Designing a Minibinder for Ribosomal Silencing Factor RsfS

A tryptophan on a β-strand offers its broad ring at our site on RsfS from Jeotgalibaca ciconiae, where strands, loops and helices meet. We face it with a 90-residue helical binder. Every structure here is a model, and every binding verdict is a prediction drawn from the modelled interface.

The target: MDKQIGGNNILNSEEILEVVVKAADDKLAEDIMVLDVRGLTSLGDYFVVMNGRNERQMGAIIDGIVEAAHKNKIAIKNQEGKDSGSWTLLDLTDVIVHVFSSSDRSYYNLEKLWSDAPLVDISGMVSE

The starting binder: MSEKLEKFLELLKKFLEKVEKGKIDEKEAKKMLKLVKDSPEKVFVILKILIFYIIRLIRKNPKNDEKVKKEIKKYLKNMIEIAEKALKEQ

Predicted structure:
Amino acid sequence: MDKQIGGNNILNSEEILEVVVKAADDKLAEDIMVLDVRGLTSLGDYFVVMNGRNERQMGAIIDGIVEAAHKNKIAIKNQEGKDSGSWTLLDLTDVIVHVFSSSDRSYYNLEKLWSDAPLVDISGMVSE
Amino acid sequence: MSEKLEKFLELLKKFLEKVEKGKIDEKEAKKMLKLVKDSPEKVFVILKILIFYIIRLIRKNPKNDEKVKKEIKKYLKNMIEIAEKALKEQ
């Protein structure tokens, strides 16, 4: 059975979402929330929002997601804000990941911006 | 911090005016991003996120689609509101 070049190794946005959430949960990311934005914006399909307890854990979460993305051949188009210690963005094309410091209330304003977005049930993707 | 936020607000209002006239230029968004890129204040975190969204929308939709124009205007208006509230609280 022949595999198509590039097509067989590209996950859809729901598969990317699962990889991201599982990797984040493995690093004990807190308050993981997935917003289905497909009807609301041209930015992408899903926004994944989460917190790290501190700057060190935020780094571990980001590194874990990056490693999982590489293992699953998920392209990382951009990474912003890593030096700030309060917020990091990972652009996975159809999935946009935000990792905030738990002490930083700025993510509440982002969550309010997308308050009309349906939440995705991630209970099958996390431990607990 | 208020001086930087006031300048940022000035740029926002100018950019919104251009977008309303159909002039959507990534350079304007990049200028605003550069102004606040290294700012540690929490208000600038949400503002940087919204600028990043605008830049991404412009790059994905170079023909200035009416849907995208409306979305960019929405983010610019939200940013103006956030900046004005932050200045009032200073």

Each round edits the parent sequence, our best binder so far.

1. Problem: Binder F52, on helix 3, packs against target N78, E80 and L89, while nearby L57 rests on target S42 and L43. Is F52H with L57S predicted to bind more strongly or more weakly than the parent sequence? Solution: More weakly. H52 keeps only E80, and S57 just grazes its partners. Both edits give up nonpolar surface, so either may be responsible.

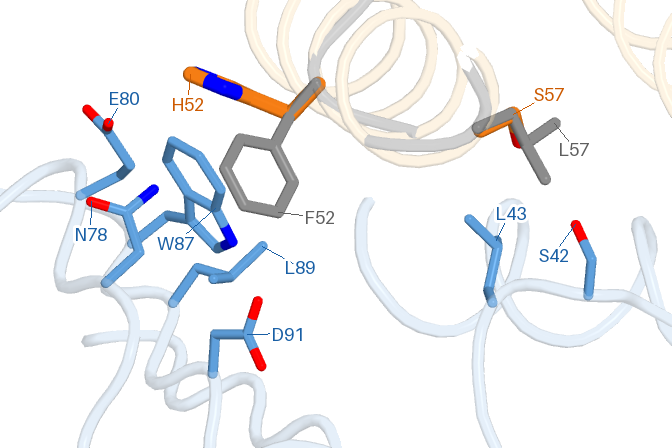
F52H and L57S near target S42, L43, E80 and L89, with old side chains gray, new ones orange and target residues blue. These views use one predicted model apiece and draw its polar contacts as dashes; the text follows the consensus of the predictions, so the two can differ.

2. Problem: Binder Y75, on helix 4, hydrogen-bonds to target T41 and lies against L43, L113 and W114. Does Y75I, together with L57R beside target S42 and L43, give RsfS a stronger predicted partner? Solution: No, a far weaker one. R57 hydrogen-bonds to S42 and still meets L43, but I75 only brushes L43. Losing the tyrosine's reach is a plausible cause, though the arginine may contribute.

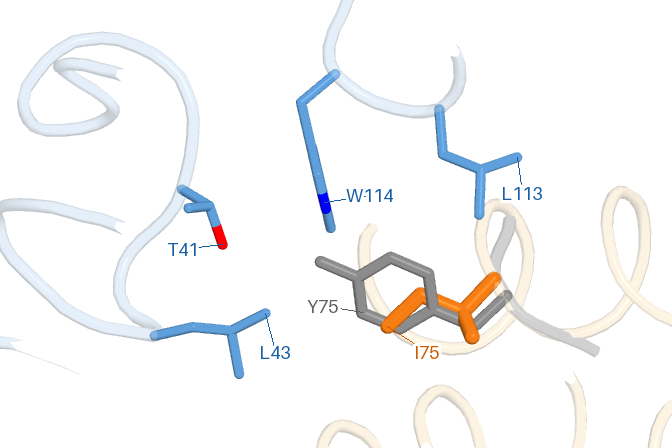
Y75I with target T41, L43, L113 and W114.

3. Problem: On helix 3, binder K42 contacts target S103, D104 and S106. Binder R56 forms a salt bridge with target D91, hydrogen-bonds to the L43 and T93 backbones, and packs against L43 and I96. Is K42E with R56V expected to retain less affinity than the parent sequence? Solution: No, it holds more, and becomes the parent sequence. E42 lies against target R105, and V56 against L43 and N78. Binder R59 gains a hydrogen bond to target N78, and binder L33 reaches target E80. Compact packing may outweigh the lost polar bonds, but neither edit can be credited alone.

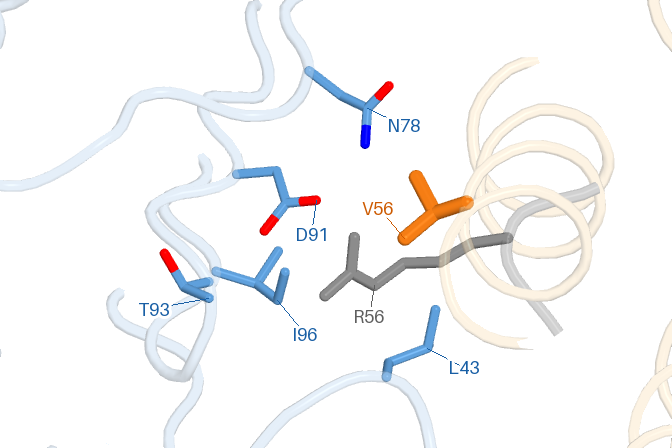
R56V with target L43, N78, D91, T93 and I96.

4. Problem: Binder I49, on helix 3, sits against target W87 and F100, and binder L57 against target S42 and L43. Is I49K with L57F a stronger or weaker binder in the model? Solution: Far weaker. No reliable binding arrangement emerges, so we cannot read new contacts. Burying a charge between aromatic rings could be costly, as could extra bulk at 57.

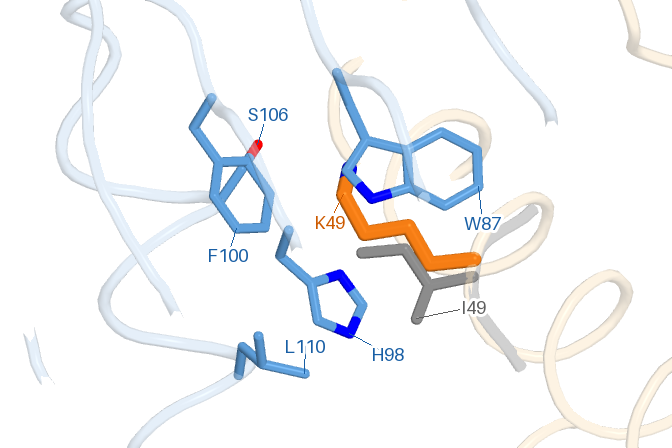
I49K overlaid on the parent's pose, near target W87, H98 and F100.

5. Problem: Binder E42 touches target R105, and R59, on helix 3, hydrogen-bonds to target N78. Would you expect E42Y with R59L to make a stronger partner? Solution: No, the prediction is a far weaker one. Y42 lies against target D104 and R105, while L59 finds no lasting contact. The missing bond to N78 may matter, although both edits also remove a charge.

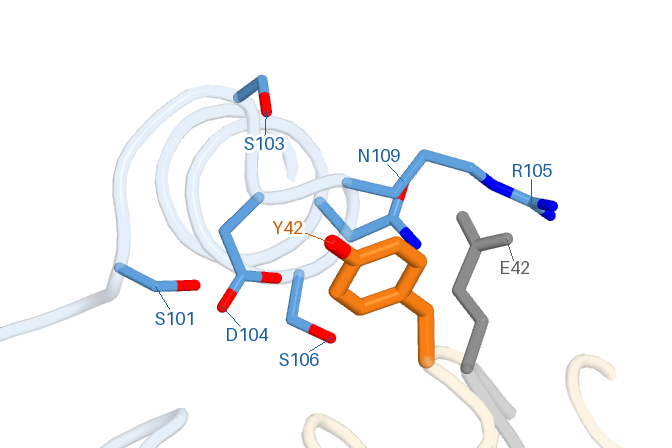
E42Y with target D104, R105 and S106.

6. Problem: We return to binder I49, against target W87 and F100. Does I49P retain less predicted affinity? Solution: Yes, it retains less. P49 keeps F100 but loses W87. Proline is shorter and lacks the backbone NH that a helix uses, so both packing and helix shape probably suffer.

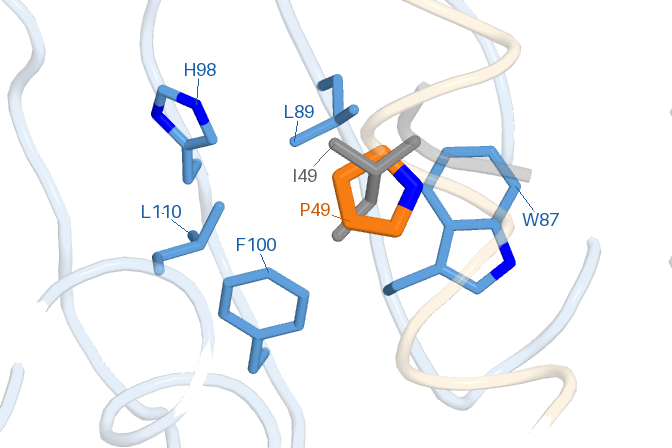
I49P with target W87, H98 and F100.

7. Problem: Binder I55, on helix 3, has no persistent contact with RsfS. Is I55L computed to bind more strongly or more weakly? Solution: More weakly. L55 also stays clear of the target, yet binder L33 loses target E80 and binder V56 loses target N78. Moving the side-chain branch may shift the binder's internal packing.

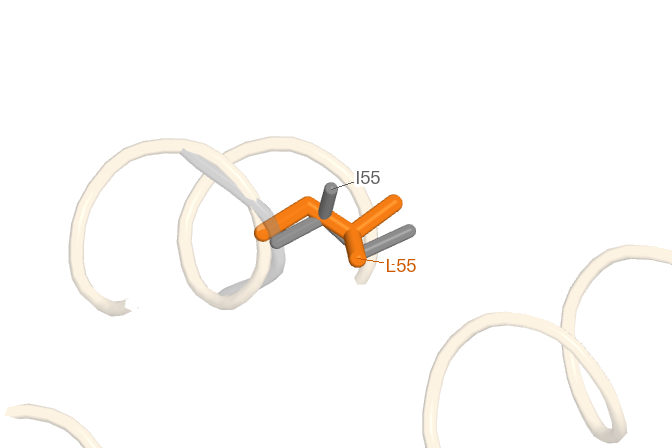
I55L, with no target residue close enough to show.

8. Problem: Binder Y53, on helix 3, nestles among target L43, F47, L89, H98, L110 and W114, and hydrogen-bonds to H98. Its neighbour F52 covers target N78, E80 and L89. Does F52G with Y53T give a stronger predicted partner? Solution: No, a far weaker one. T53 keeps only L43, and G52 scarcely reaches target W87 and L89. Removing both rings likely hollows out the interface, though we cannot divide the cost between them.

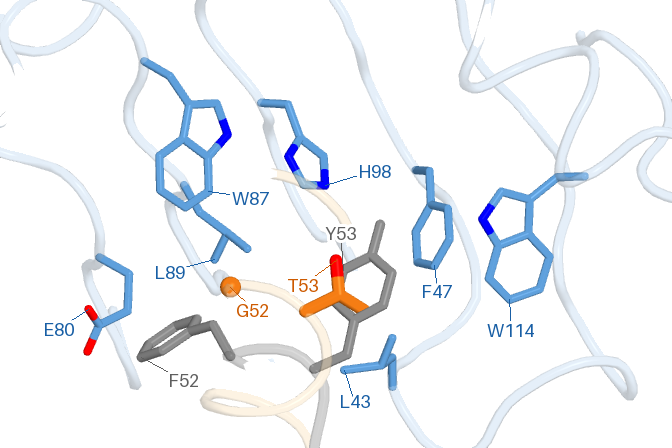
Y53T and F52G with target L43, F47, L89, H98 and W114.

9. Problem: Binder F52 rests on target N78, E80 and L89, and binder R59 bonds to that same N78. Is F52L with R59V expected to retain less affinity? Solution: Yes, far less. L52 packs against target E80, W87 and L89, and V59 touches N78 without a hydrogen bond. Binder V56 loses N78 too. A loosened hold on this strand may explain the result.

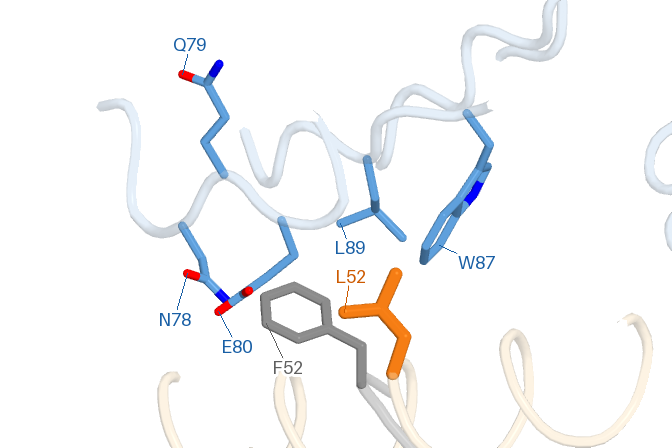
F52L with target N78, E80, W87 and L89.

10. Problem: Binder S39 lies in a loop, without a regular target partner. Is S39E stronger or weaker in the prediction? Solution: Neither, it is about on par, and we keep the parent sequence. E39 finds no partner either, so its charge presumably faces solvent.

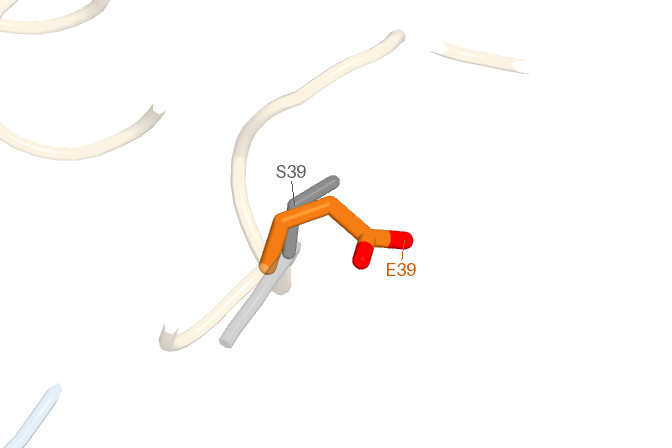
S39E, with no target residue close enough to show.

11. Problem: Binder E71, on helix 4, packs against target T41 and hydrogen-bonds to it and to the S42 backbone. Could you tell me whether E71T makes a stronger predicted partner? Solution: No, a far weaker one, with no dependable docked arrangement. Threonine is shorter and uncharged, and probably cannot reproduce glutamate's bonds to this loop.

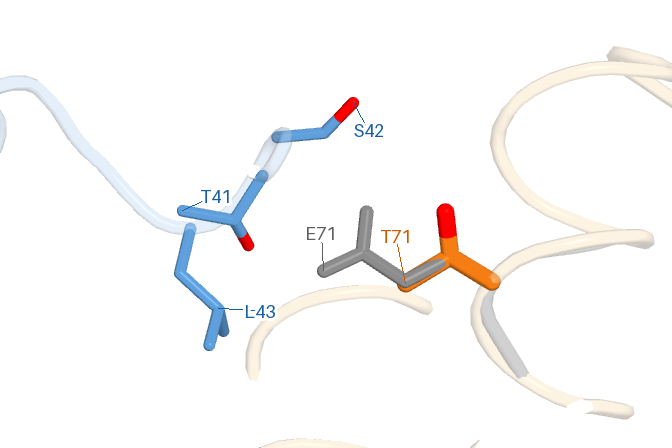
E71T overlaid on the parent's pose, near target T41, S42 and L43.

12. Problem: Binder L57 meets target S42 and L43. Does L57W retain less computed affinity? Solution: Yes, far less. W57 hydrogen-bonds to S42 and still packs against L43, so its own contacts do not explain the drop. Every replacement tried here accompanies a loss, suggesting a preference for leucine's shape, but only tryptophan is tested alone.

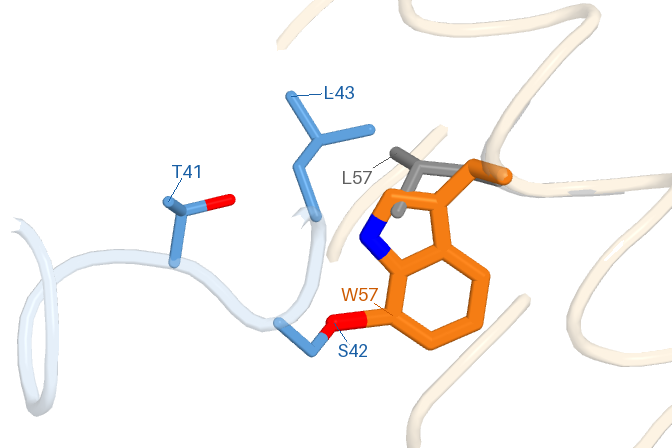
L57W with target T41, S42 and L43.

13. Problem: Binder R59 donates a hydrogen bond to target N78. Is R59F modelled as a stronger or weaker binder? Solution: Far weaker. F59 lies against target K77 instead, and binder K37 gains a salt bridge with target E80. These contacts apparently cannot replace the long, charged donor.

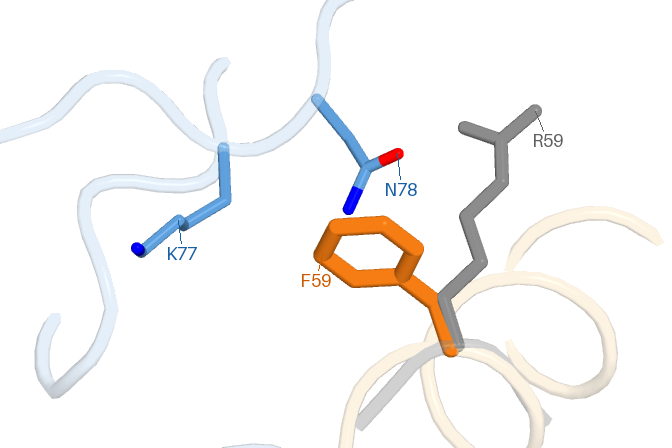
R59F with target K77 and N78.

14. Problem: Binder E42 touches target R105, and V45, a helical turn along, touches target S106. Does E42Q with V45K give a stronger predicted partner? Solution: No, an equivalent one, so the parent sequence stays. Q42 meets target Y107, while K45 packs against Y108 and forms a salt bridge with D104. This edge seems able to trade one set of contacts for another.

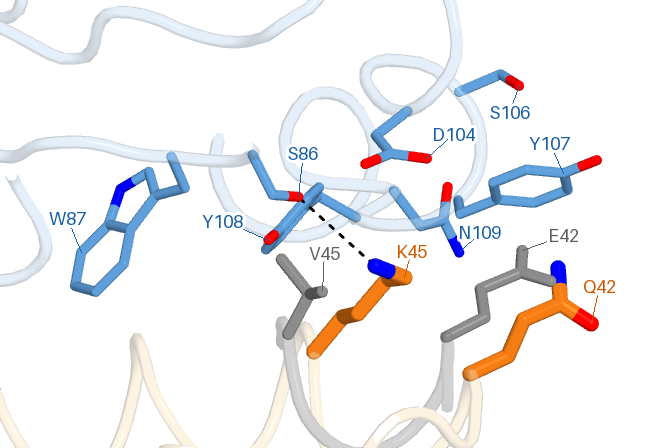
V45K and E42Q with target D104, S106, Y107 and Y108.

15. Problem: Consider binder R59 and its bond to target N78 again. Is R59E expected to retain less affinity? Solution: Yes, it retains less. E59 hardly reaches N78, and binder V56 loses that contact as well. Glutamate's shorter reach or opposite charge could be responsible.

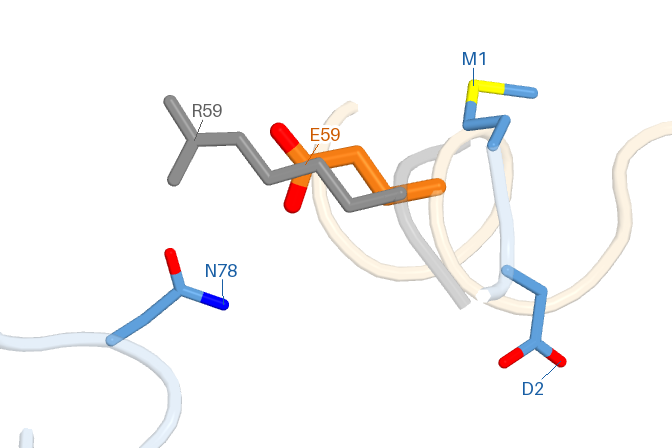
R59E with target M1, D2 and N78.

16. Problem: Binder E42 lies against target R105, and binder R59 bonds to target N78. Is E42A with R59Q predicted to be stronger or weaker? Solution: Far weaker. A42 has no lasting partner, and binder V56 loses N78, although Q59 keeps the hydrogen bond. That bond alone is evidently insufficient; arginine's length and charge, the contact at 42, or both may count.

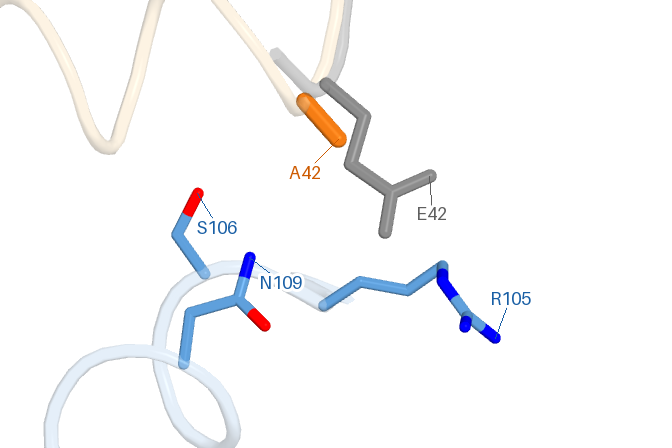
E42A with target R105, S106 and N109.

17. Problem: Binder N61, in the loop after helix 3, only skims target S42. Does N61F give a stronger predicted partner? Solution: Yes, a stronger one, and it becomes the parent sequence. F61 packs against S42. The broad ring probably covers loop surface that asparagine leaves exposed.

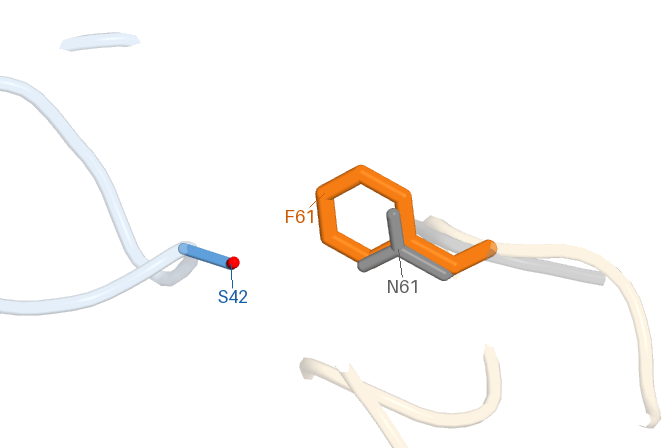
N61F with target S42.

18. Problem: Binder I55 still has no stable target contact. With F61 in place, does I55L retain less predicted affinity? Solution: Yes, far less. L55 remains apart from RsfS, and binder L33 and V56 again lose target E80 and N78, respectively. The repetition supports an indirect role in positioning the interface.

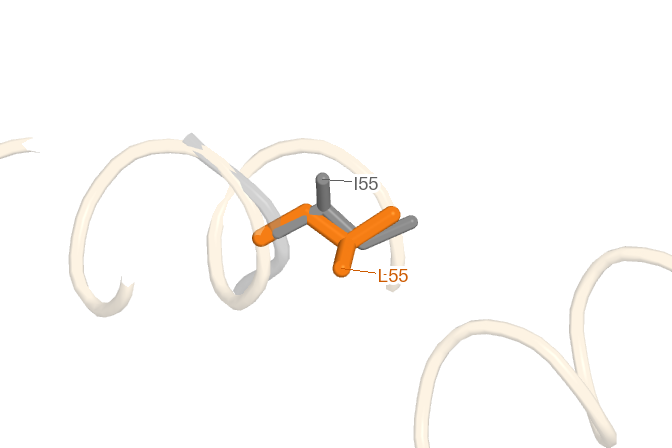
I55L, with no target residue close enough to show.

19. Problem: Binder K67 and E89, both on helix 4, make no sustained contact with RsfS. Is K67R with E89Q computed to be stronger or weaker? Solution: Neither, it is about on par, and the parent sequence stands. The new side chains also lack steady partners, as we might expect for mild edits outside the interface.

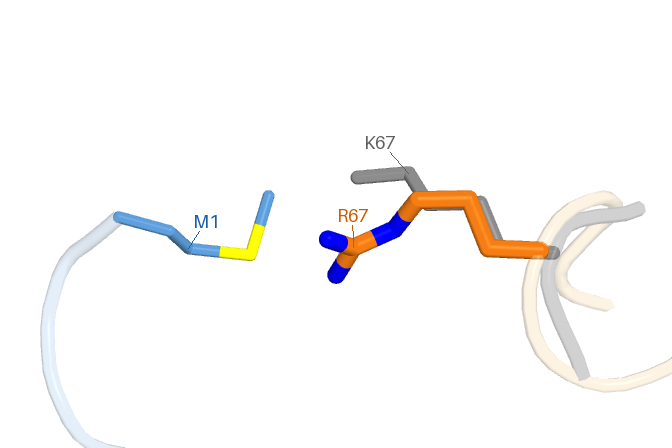
K67R with target M1.

The best design comes from round 17 and carries K42E, R56V and N61F. Its interface is modelled with confidence, and it is predicted to bind far better than the start.

The final binder: MSEKLEKFLELLKKFLEKVEKGKIDEKEAKKMLKLVKDSPEEVFVILKILIFYIIVLIRKFPKNDEKVKKEIKKYLKNMIEIAEKALKEQ

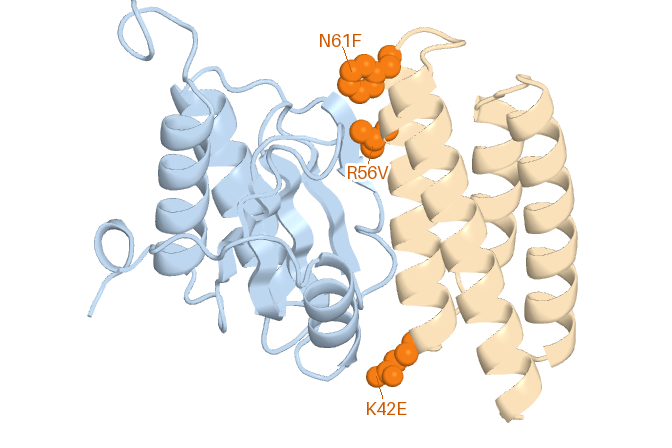
The final complex, with the target pale blue, the binder pale orange and side chains changed from the start as orange spheres.

What does this target want from a binder? The predictions favor a nonpolar and aromatic centre on helix 3: I49 against target W87 and F100, F52 over target N78, E80 and L89, and Y53 among target L43, F47, H98 and W114. The evidence for these two binder rings comes from paired edits, as does that for compact V56 and acidic E42.

At the target's T41–L43 loop, the models favor binder L57 for fit, F61 for cover, E71 for hydrogen bonds and, less certainly, Y75 for reach. At target N78, they favor a long, positive donor, binder R59.

They disfavor proline at binder position 49, tryptophan at 57, threonine at 71, replacing R59, and even the modest change from isoleucine to leucine at 55. The edits tried at 39, 67 and 89 make little predicted difference, and adding a salt bridge or hydrogen bond does not by itself ensure a better design.